# Nanobody mutations against ribosomal protein uL18

The target was large ribosomal subunit protein uL18 from Candidatus Berkelbacteria.

Target sequence: MYQVPNRTTKRLARVRRIRAKLQGTAMRPRLSVHRSLTTLSAQLINDELGQTILAADSRGLTGKPVEKATLLGKKLADLAKTAGVAQIVFDRRGYKYHGQISSLATALRANGLEF

Starting nanobody, numbered sequentially along the chain: QVQLVESGGGLVQAGGSLRLSCAASGSTSGIKLMGWYRQAPGKQREVVATSLLTIITQYADSVKGRFTISRDNDKNTVDLQMNNLKPEDTADYYCRADSGGYGRPIRSYWGQGTQVTVSS

Here is the predicted structure of the unmutated complex.
Amino acid sequence: MYQVPNRTTKRLARVRRIRAKLQGTAMRPRLSVHRSLTTLSAQLINDELGQTILAADSRGLTGKPVEKATLLGKKLADLAKTAGVAQIVFDRRGYKYHGQISSLATALRANGLEF
Amino acid sequence: QVQLVESGGGLVQAGGSLRLSCAASGSTSGIKLMGWYRQAPGKQREVVATSLLTIITQYADSVKGRFTISRDNDKNTVDLQMNNLKPEDTADYYCRADSGGYGRPIRSYWGQGTQVTVSS
Repeated sequence: MYQVPNRTTKRLARVRRIRAKLQGTAMRPRLSVHRSLTTLSAQLINDELGQTILAADSRGLTGKPVEKATLLGKKLADLAKTAGVAQIVFDRRGYKYHGQISSLATALRANGLEF
Repeated sequence: QVQLVESGGGLVQAGGSLRLSCAASGSTSGIKLMGWYRQAPGKQREVVATSLLTIITQYADSVKGRFTISRDNDKNTVDLQMNNLKPEDTADYYCRADSGGYGRPIRSYWGQGTQVTVSS
């Protein structure tokens, strides 16, 4: 709706530099996490194309939220391995590294993804 | 070390078709990603299409529905069928292959390029 002015600033250049560390590629995609009241989801993103490679969520998984996050991590790691993805950039999107987010990350690593 | 050799470029009228081919040789067993990039005069190199283990294919929005990437892992080749070519598709086209992962560093290899010119 309301747009920020189009002028380049020192702060914007620094923000772009920080975000470049999270840029995903086809060989090392960015895993971006989203959490709602009822659902945890994640996408593997190829930022060179601005396109999603794989996505999965916790719908249909059973258990408490952190148990669902663990199952989601296994599900995503299995999909990624089948697709030939071994390395990712983990993007927790500002969520704190605990609870569901840490359970997801632990399960991804336990099932063979490197980050 | 992997060597990539492109072929199939040339001059074509708008609306026409070309098929690019890229063959990989050398230590090819570790190749996971193969794809096509392009660079038009005065522009930065951009991704056109990628194929990860023939399972995940992705295309730039500007070529979706017109270009098709195909890959033969037995022959270590990747082809790009380009249909309904437009003058804006004029560029040098480069083959790329990436190897690594699973505890090994990712390495990227590039071909020498093949030029595509689409005249109106």

All structures and binding changes were computed rather than measured, and reflect how a structure prediction model rated each variant's interface.

## 1. Tyr102Ile

Tyr102, in the nanobody's CDR3, lay against Ala86 in a target loop. With isoleucine in its place, predicted affinity increased, and this design became the reference. Ile102 kept the contact, and the backbone of neighboring Gly101 gained a hydrogen bond to target Gln87. The more compact hydrophobic side chain may have let CDR3 settle closer.

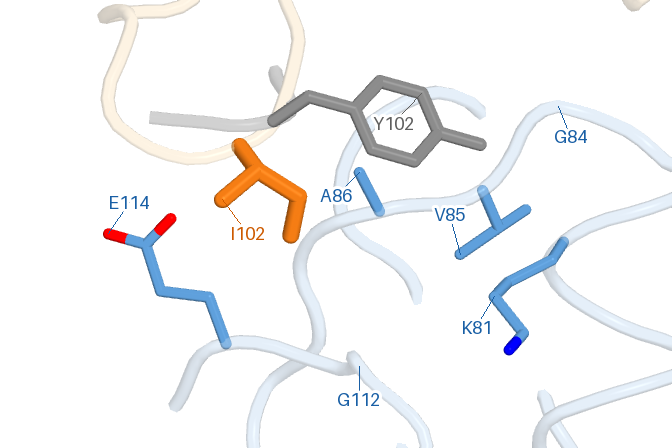
Tyr102Ile near target Lys81, Ala86, Gly112 and Glu114, with the old side chain gray, the new one orange and target residues blue. Here and below, any dashes link polar atoms that lie close in one sampled model; the discussion ignores those that don't recur across predictions.

## 2. Lys32Ile, Leu53Tyr and Asp98Phe

Lys32 (CDR1) and Asp98 (CDR3) both rested on target Met27, while Leu53 (CDR2) grazed target Ala83 and Gly84. The design scored far below the reference and was dropped. No reliable binding arrangement emerged. Two new aromatic rings may have crowded the interface, but no single mutation could be blamed.

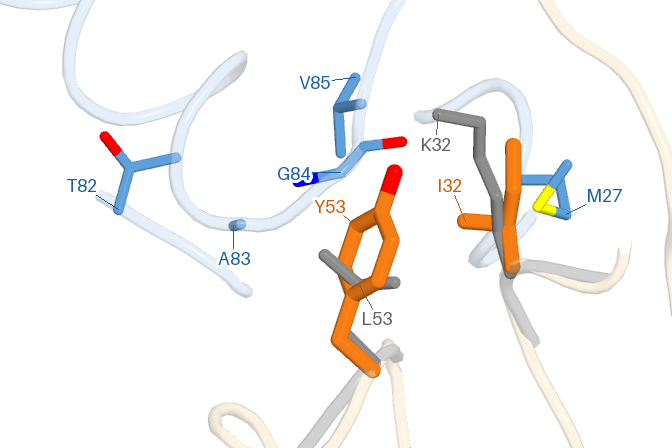
Lys32Ile and Leu53Tyr near target Met27, Ala83 and Gly84, with the variant overlaid on the reference pose.

## 3. Ile55Val

Ile55 in CDR2 contacted Ala83, a helical residue of the target. Shortening it to valine left predicted affinity essentially unchanged, and the reference was retained. Val55 still reached that alanine, suggesting that either branched hydrophobic side chain sufficed.

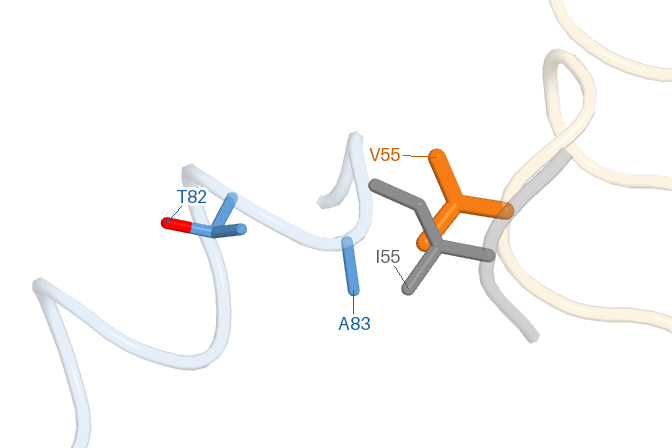
Ile55Val beside target Thr82 and Ala83.

## 4. Leu52Met, Ile56Leu and Gly101Leu

In CDR2, Leu52 lightly touched target Ala26, Met27 and Ala83 to Val85, and Ile56 lay against target Ile53 and Ala83. The Gly101 backbone in CDR3 bonded to target Gln87. The combined predicted effect was negative, so none of the mutations was kept.

Met52 packed against target Met27 and Gly84, but Leu56 retained only target Ile53. Binder Gln58 traded its hydrogen bond to the backbone of target Thr52 for one to Gln51. Both Leu101 and binder Arg104 lacked the earlier backbone bonds to target Gln87, so a disturbed CDR3 was one possible cause.

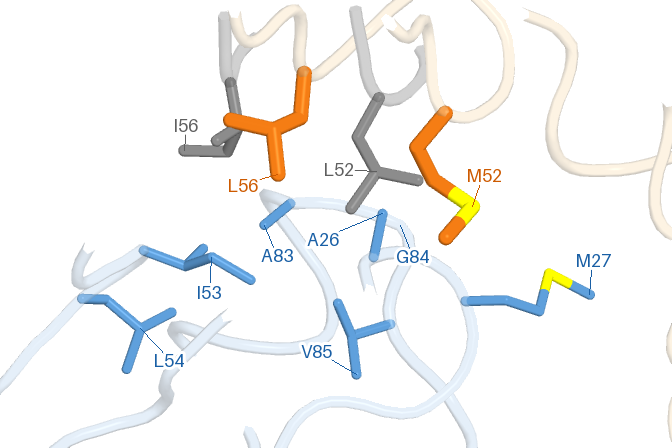
Leu52Met and Ile56Leu near target Met27, Ile53, Ala83 and Gly84.

## 5. Leu52Ser

Leu52, with its light contacts around target Met27 and Gly84, was next changed alone. The serine design ranked lower and was set aside. Ser52 only brushed target Ala83. Binder Thr54 gained packing and a hydrogen bond with that alanine, while binder Ile56 lost target Ile53. Leucine probably filled a nonpolar space that the small, polar serine could not.

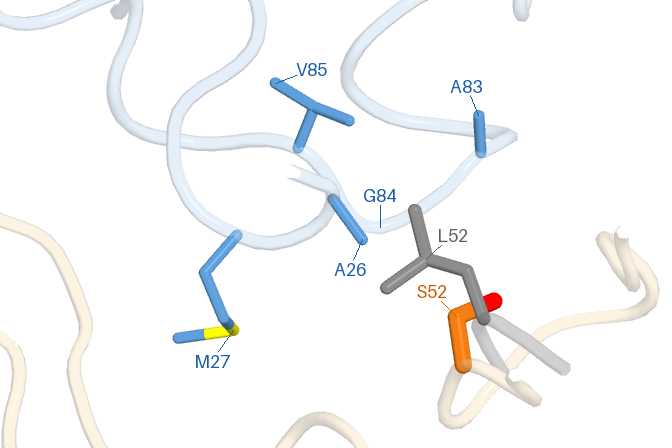
Leu52Ser near target Ala26, Met27, Ala83, Gly84 and Val85.

## 6. Tyr59Arg, Ile102Met and Arg104His

Tyr59 (CDR2) and Arg104 (CDR3) made backbone hydrogen bonds to target Gln51 and Gln87, respectively, and Ile102 sat on target Ala86. By the model, this design was less likely to bind, and the reference stood. Both bonds survived, and Met102 reached target Gly112 as well as Ala86. The bond from binder Gly101 to target Gln87 disappeared, which may have contributed, although the mutations' effects could not be separated.

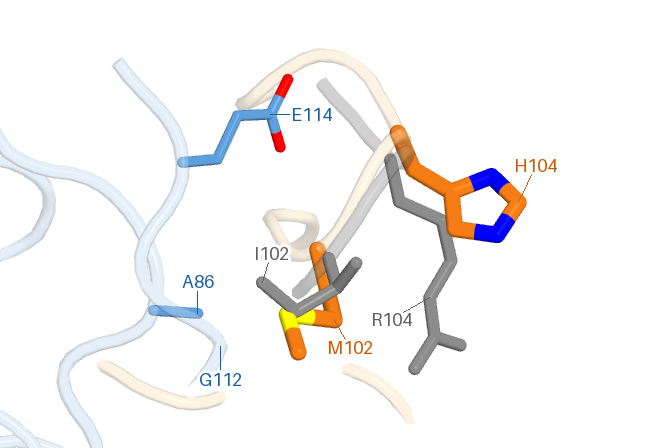
Ile102Met and Arg104His near target Ala86, Gly112 and Glu114.

## 7. Ile56Leu, Gln58Val and Gly101Met

Ile56 contacted target Ile53 and Ala83, and the Gly101 backbone bonded to target Gln87. Gln58 in CDR2 lay against target Leu49 and hydrogen-bonded to Asn46 and the Thr52 backbone. Predicted affinity decreased sharply, and the design was discarded. The model could not place the nanobody with confidence. Valine cannot reproduce glutamine's side-chain hydrogen bonds, but the lost flexibility of Gly101 was another candidate explanation.

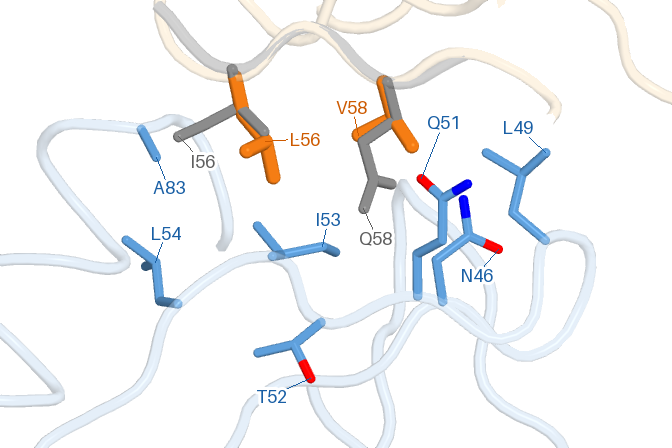
Gln58Val and Ile56Leu near target Asn46, Leu49, Thr52 and Ile53, with the variant overlaid on the reference pose.

## 8. Tyr59Leu

Tyr59 bonded through its backbone to Gln51 in a target strand. The leucine design scored about level with the reference and did not replace it. Leu59 made the same bond, consistent with an interaction that did not need the aromatic ring.

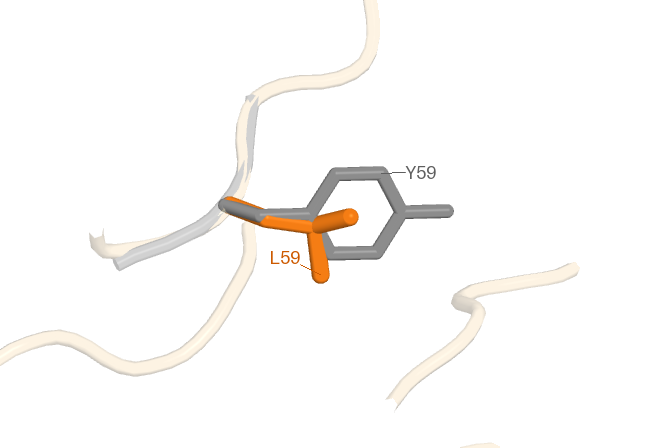
Tyr59Leu, with no target residue close enough to be drawn.

## 9. Arg96Tyr

Arg96 in CDR3 formed a salt bridge with Glu48 in a target loop. The predicted effect of tyrosine was roughly neutral, and arginine was retained. Tyr96 had no consistent target contact. Binder Gln58 lost its bond to target Thr52, while binder Leu52 gained packing against target Val85. Either the salt bridge contributed little or the new packing offset its loss.

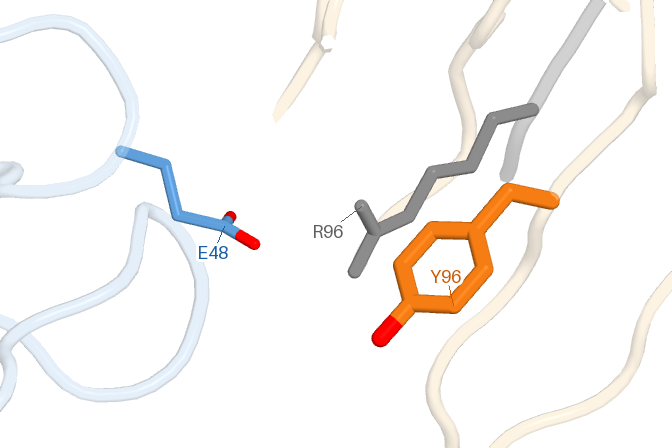
Arg96Tyr beside target Glu48.

## 10. Ile106Val

Ile106 in CDR3 nestled against target Met27, Arg28 and Gln87. With valine, the design scored below the reference and was not carried forward. Val106 held only Met27, and binder Gln58 again lost its bond to target Thr52. Isoleucine's extra carbon appeared necessary to span the two target loops.

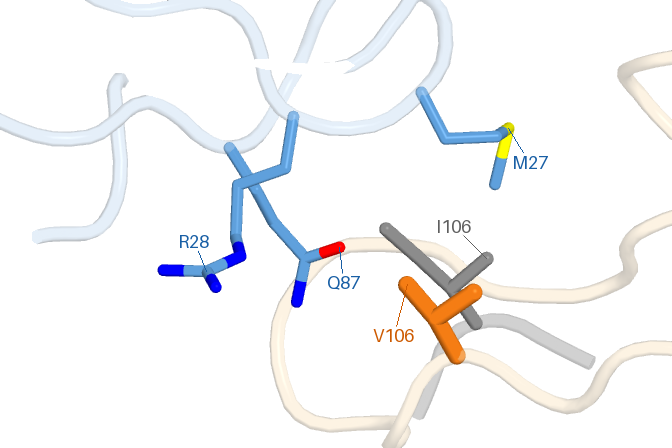
Ile106Val near target Met27, Arg28 and Gln87.

## 11. Ile106Tyr

The same isoleucine, between target Met27, Arg28 and Gln87, was replaced by tyrosine. This design was far less likely to bind, by the model, and Ile106 stayed. No dependable pose was found. Together with the valine result, this suggested a closely fitted site, underfilled by valine and too tight for an aromatic ring.

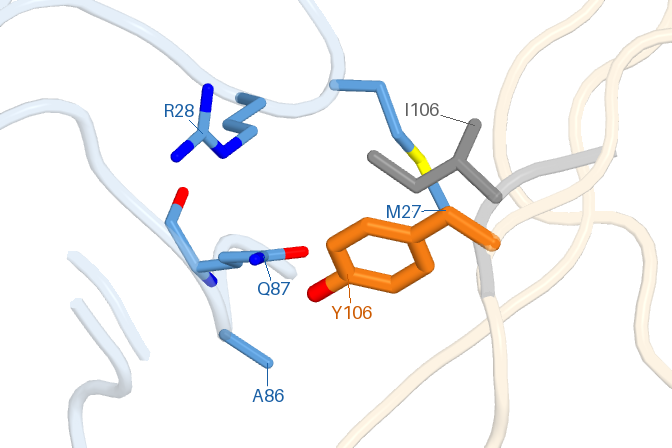
Ile106Tyr near target Met27, Arg28, Ala86 and Gln87.

## 12. Gly103Ala

Gly103 in CDR3 made a backbone hydrogen bond to target Glu114. Alanine had a strongly negative predicted effect and was rejected. The added methyl group was enough to leave the complex without a convincing arrangement. The loop may have required backbone angles favorable only to glycine, or had no room for a side chain.

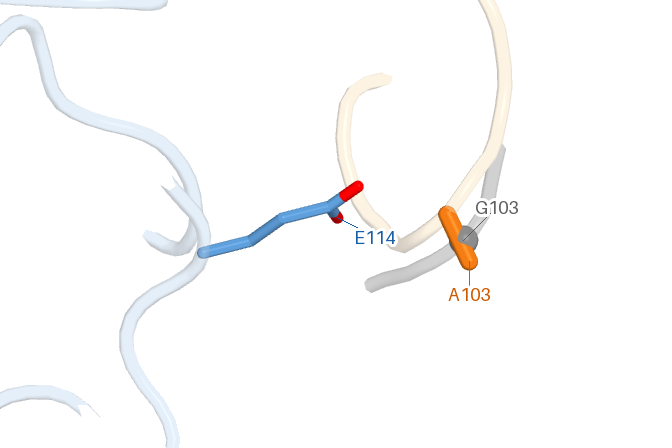
Gly103Ala beside target Glu114.

## 13. Leu33Trp, Ser99Asp and Gly100Ile

Leu33 in CDR1 rested on target Ala26 and Met27, and Ser99 and Gly100 in CDR3 skimmed the same methionine. The design ranked far lower, leaving the reference in place. Its position on the target was uncertain. Added bulk and charge around Met27 plausibly obstructed binding, although no mutation was tested alone.

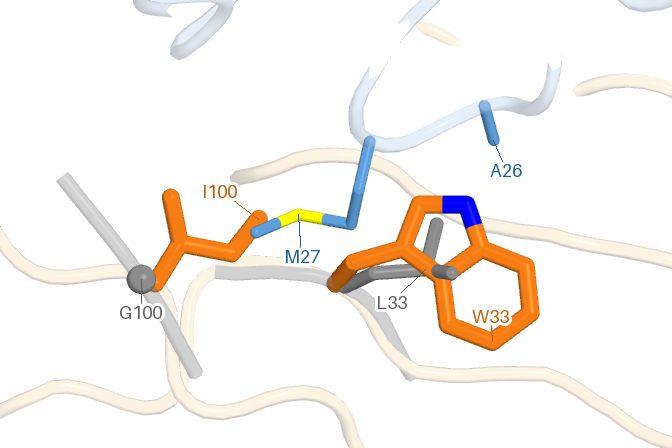
Leu33Trp and Gly100Ile near target Ala26 and Met27, with the variant overlaid on the reference pose.

## 14. Tyr59Gly

Tyr59, whose backbone bonded to target Gln51, was stripped of its side chain. Predicted affinity decreased greatly, and the mutation was not kept. The model gave no trustworthy pose. Since leucine and arginine had both preserved the bond, a side chain here probably steadied the nanobody's own strand, which glycine would loosen.

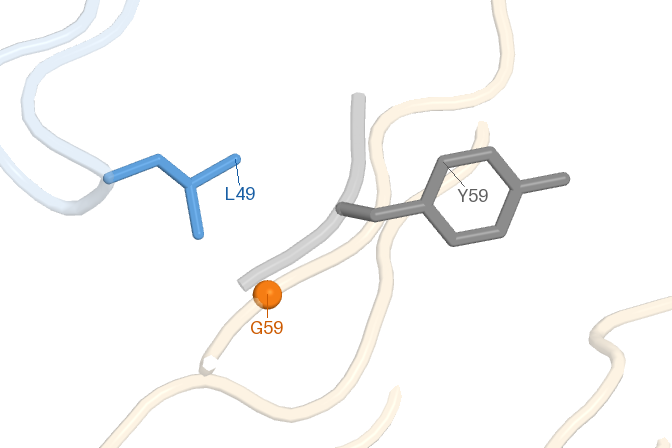
Tyr59Gly near target Leu49.

## 15. Asp98Arg, Gly101Pro and Ile102Tyr

Within CDR3, Asp98 touched target Met27, Gly101 bonded to target Gln87, and Ile102 contacted target Ala86. The design scored far below the reference and was abandoned. No contacts could be confidently assigned. Tyr102 had supported a pose in the starting nanobody, so the charge reversal at position 98 and the rigid proline, which lacks a backbone NH, were likelier causes.

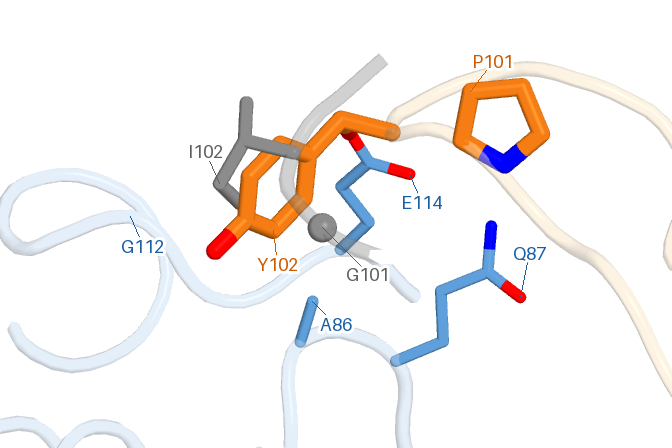
Ile102Tyr and Gly101Pro near target Ala86, Gln87, Gly112 and Glu114.

## 16. Asp98Glu

Asp98, lying against target Met27, was lengthened without changing its charge. The design ranked higher and became the reference. Glu98 contacted the same methionine, with no new partners to explain the gain. Its extra methylene may have offered a better nonpolar surface while holding the carboxylate farther away.

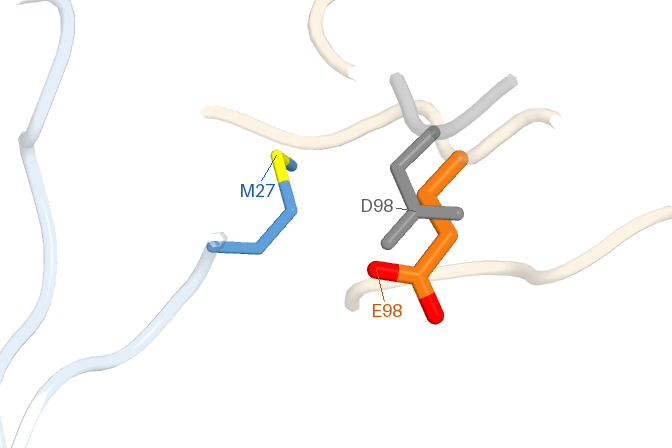
Asp98Glu beside target Met27.

## 17. Leu33Glu, Ile55Glu and Ile102Tyr

Leu33 lay on target Ala26 and Met27, Ile55 on target Ala83, and Ile102 on target Ala86. The predicted effect was strongly negative, and the Glu98 reference was retained. The nanobody had no well-defined placement. Putting carboxylates against nonpolar patches was probably costly, though the two glutamates and the return to tyrosine could not be assessed separately.

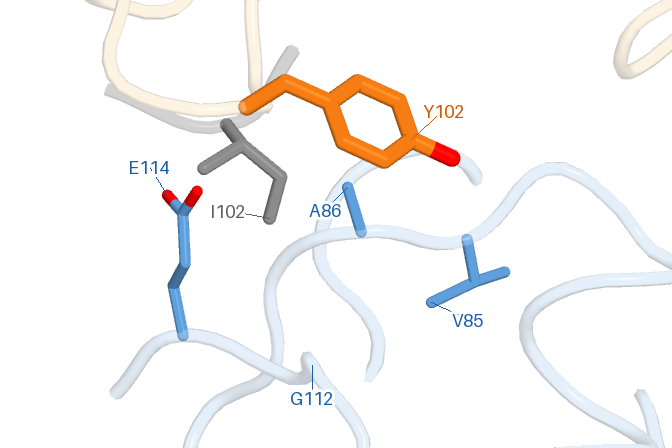
Ile102Tyr near target Val85, Ala86, Gly112 and Glu114.

## 18. Gly30Asn, Ile56Pro and Arg104Ile

Gly30 in CDR1 had no lasting target contact, Ile56 packed against target Ile53 and Ala83, and the Arg104 backbone bonded to target Gln87. By the model, this design was more likely to bind, and all three mutations entered the reference.

Neither Asn30 nor Pro56 consistently touched the target, and Ile104 only grazed Gln87. Elsewhere, binder Lys32, Tyr37 and Leu53 gained packing against target Gly84, Glu48 and Ala83, respectively. Binder Gln58 lost target Asn46 and Leu49, and binder Asp61 lost a hydrogen bond to target Gln51. The nanobody seemed to have reseated itself, perhaps through a reshaped CDR2, but no one mutation could be credited.

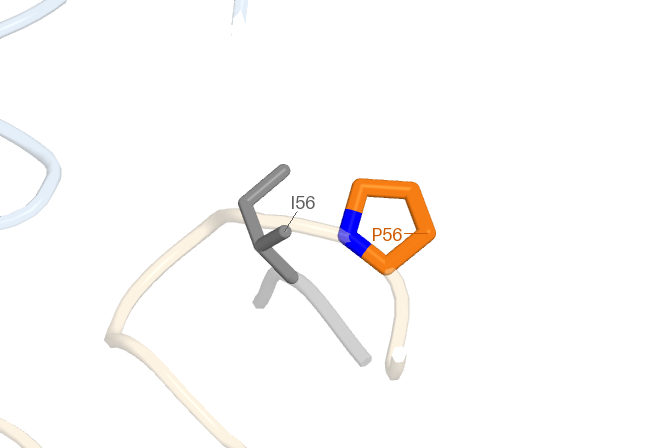
Ile56Pro, with the earlier binder overlaid on the variant's pose and no target residue close enough to be drawn.

## 19. Thr57Glu

Thr57 in CDR2 made no persistent contact with the target. Glutamate increased predicted affinity and was adopted. Glu57 also stayed clear of the target, so direct contacts did not explain the result. Long-range attraction to this basic protein was one possibility.

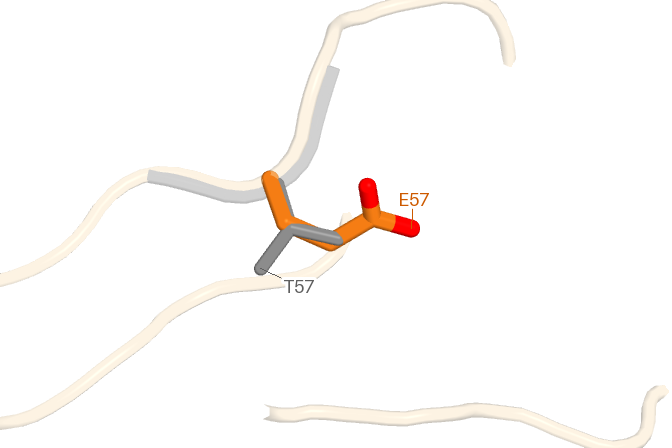
Thr57Glu, with no target residue close enough to be drawn.

## Best design and target preferences

Design 19 was the best overall and ranked far higher than the starting nanobody, with a confidently predicted interface. It carried Gly30Asn, Ile56Pro, Thr57Glu, Asp98Glu, Tyr102Ile and Arg104Ile.

Final sequence: QVQLVESGGGLVQAGGSLRLSCAASGSTSNIKLMGWYRQAPGKQREVVATSLLTIPEQYADSVKGRFTISRDNDKNTVDLQMNNLKPEDTADYYCRAESGGIGIPIRSYWGQGTQVTVSS

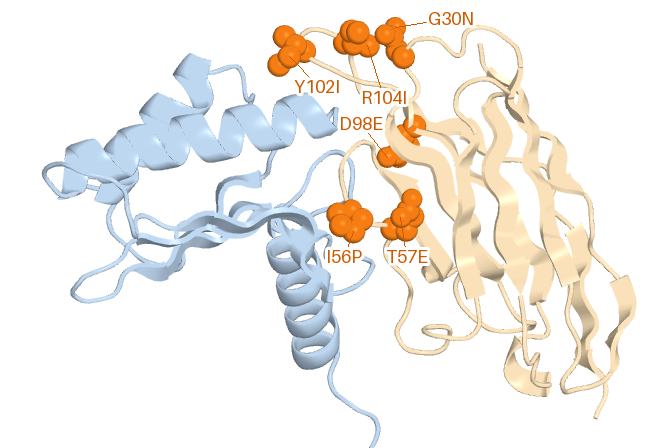
The final complex, with the target pale blue, the binder pale orange and side chains differing from the start as orange spheres.

The predictions favored close, largely aliphatic packing. Target Met27 was surrounded by binder Lys32, Leu33, Glu98 and Ile106. Glutamate was preferred to aspartate at position 98, and isoleucine to both valine and tyrosine at 106. Binder residues 52 to 55 covered target Ala83, with Thr54 bonding to its backbone; leucine suited position 52, and either branched residue tested suited 55. Ile102, preferred to tyrosine, contacted target Lys81, Ala86 and Gly112.

Polar contacts completed the interface. Binder Gln58 and the Tyr59 backbone bonded to target Thr52 and Gln51, while framework Tyr37 and CDR3 Arg96 engaged target Glu48, with framework Val47 packed alongside. The Arg96 salt bridge and Tyr59 ring appeared dispensable, and glutamate was favored at position 57 despite making no steady contact.

The predictions argued against serine at binder position 52, glycine at 59 and even alanine in place of Gly103. Less certainly, because the evidence came from combined mutations, they disfavored replacing Gly101, crowding target Met27 with large side chains, and placing charges at the hydrophobic binder positions 33 and 55.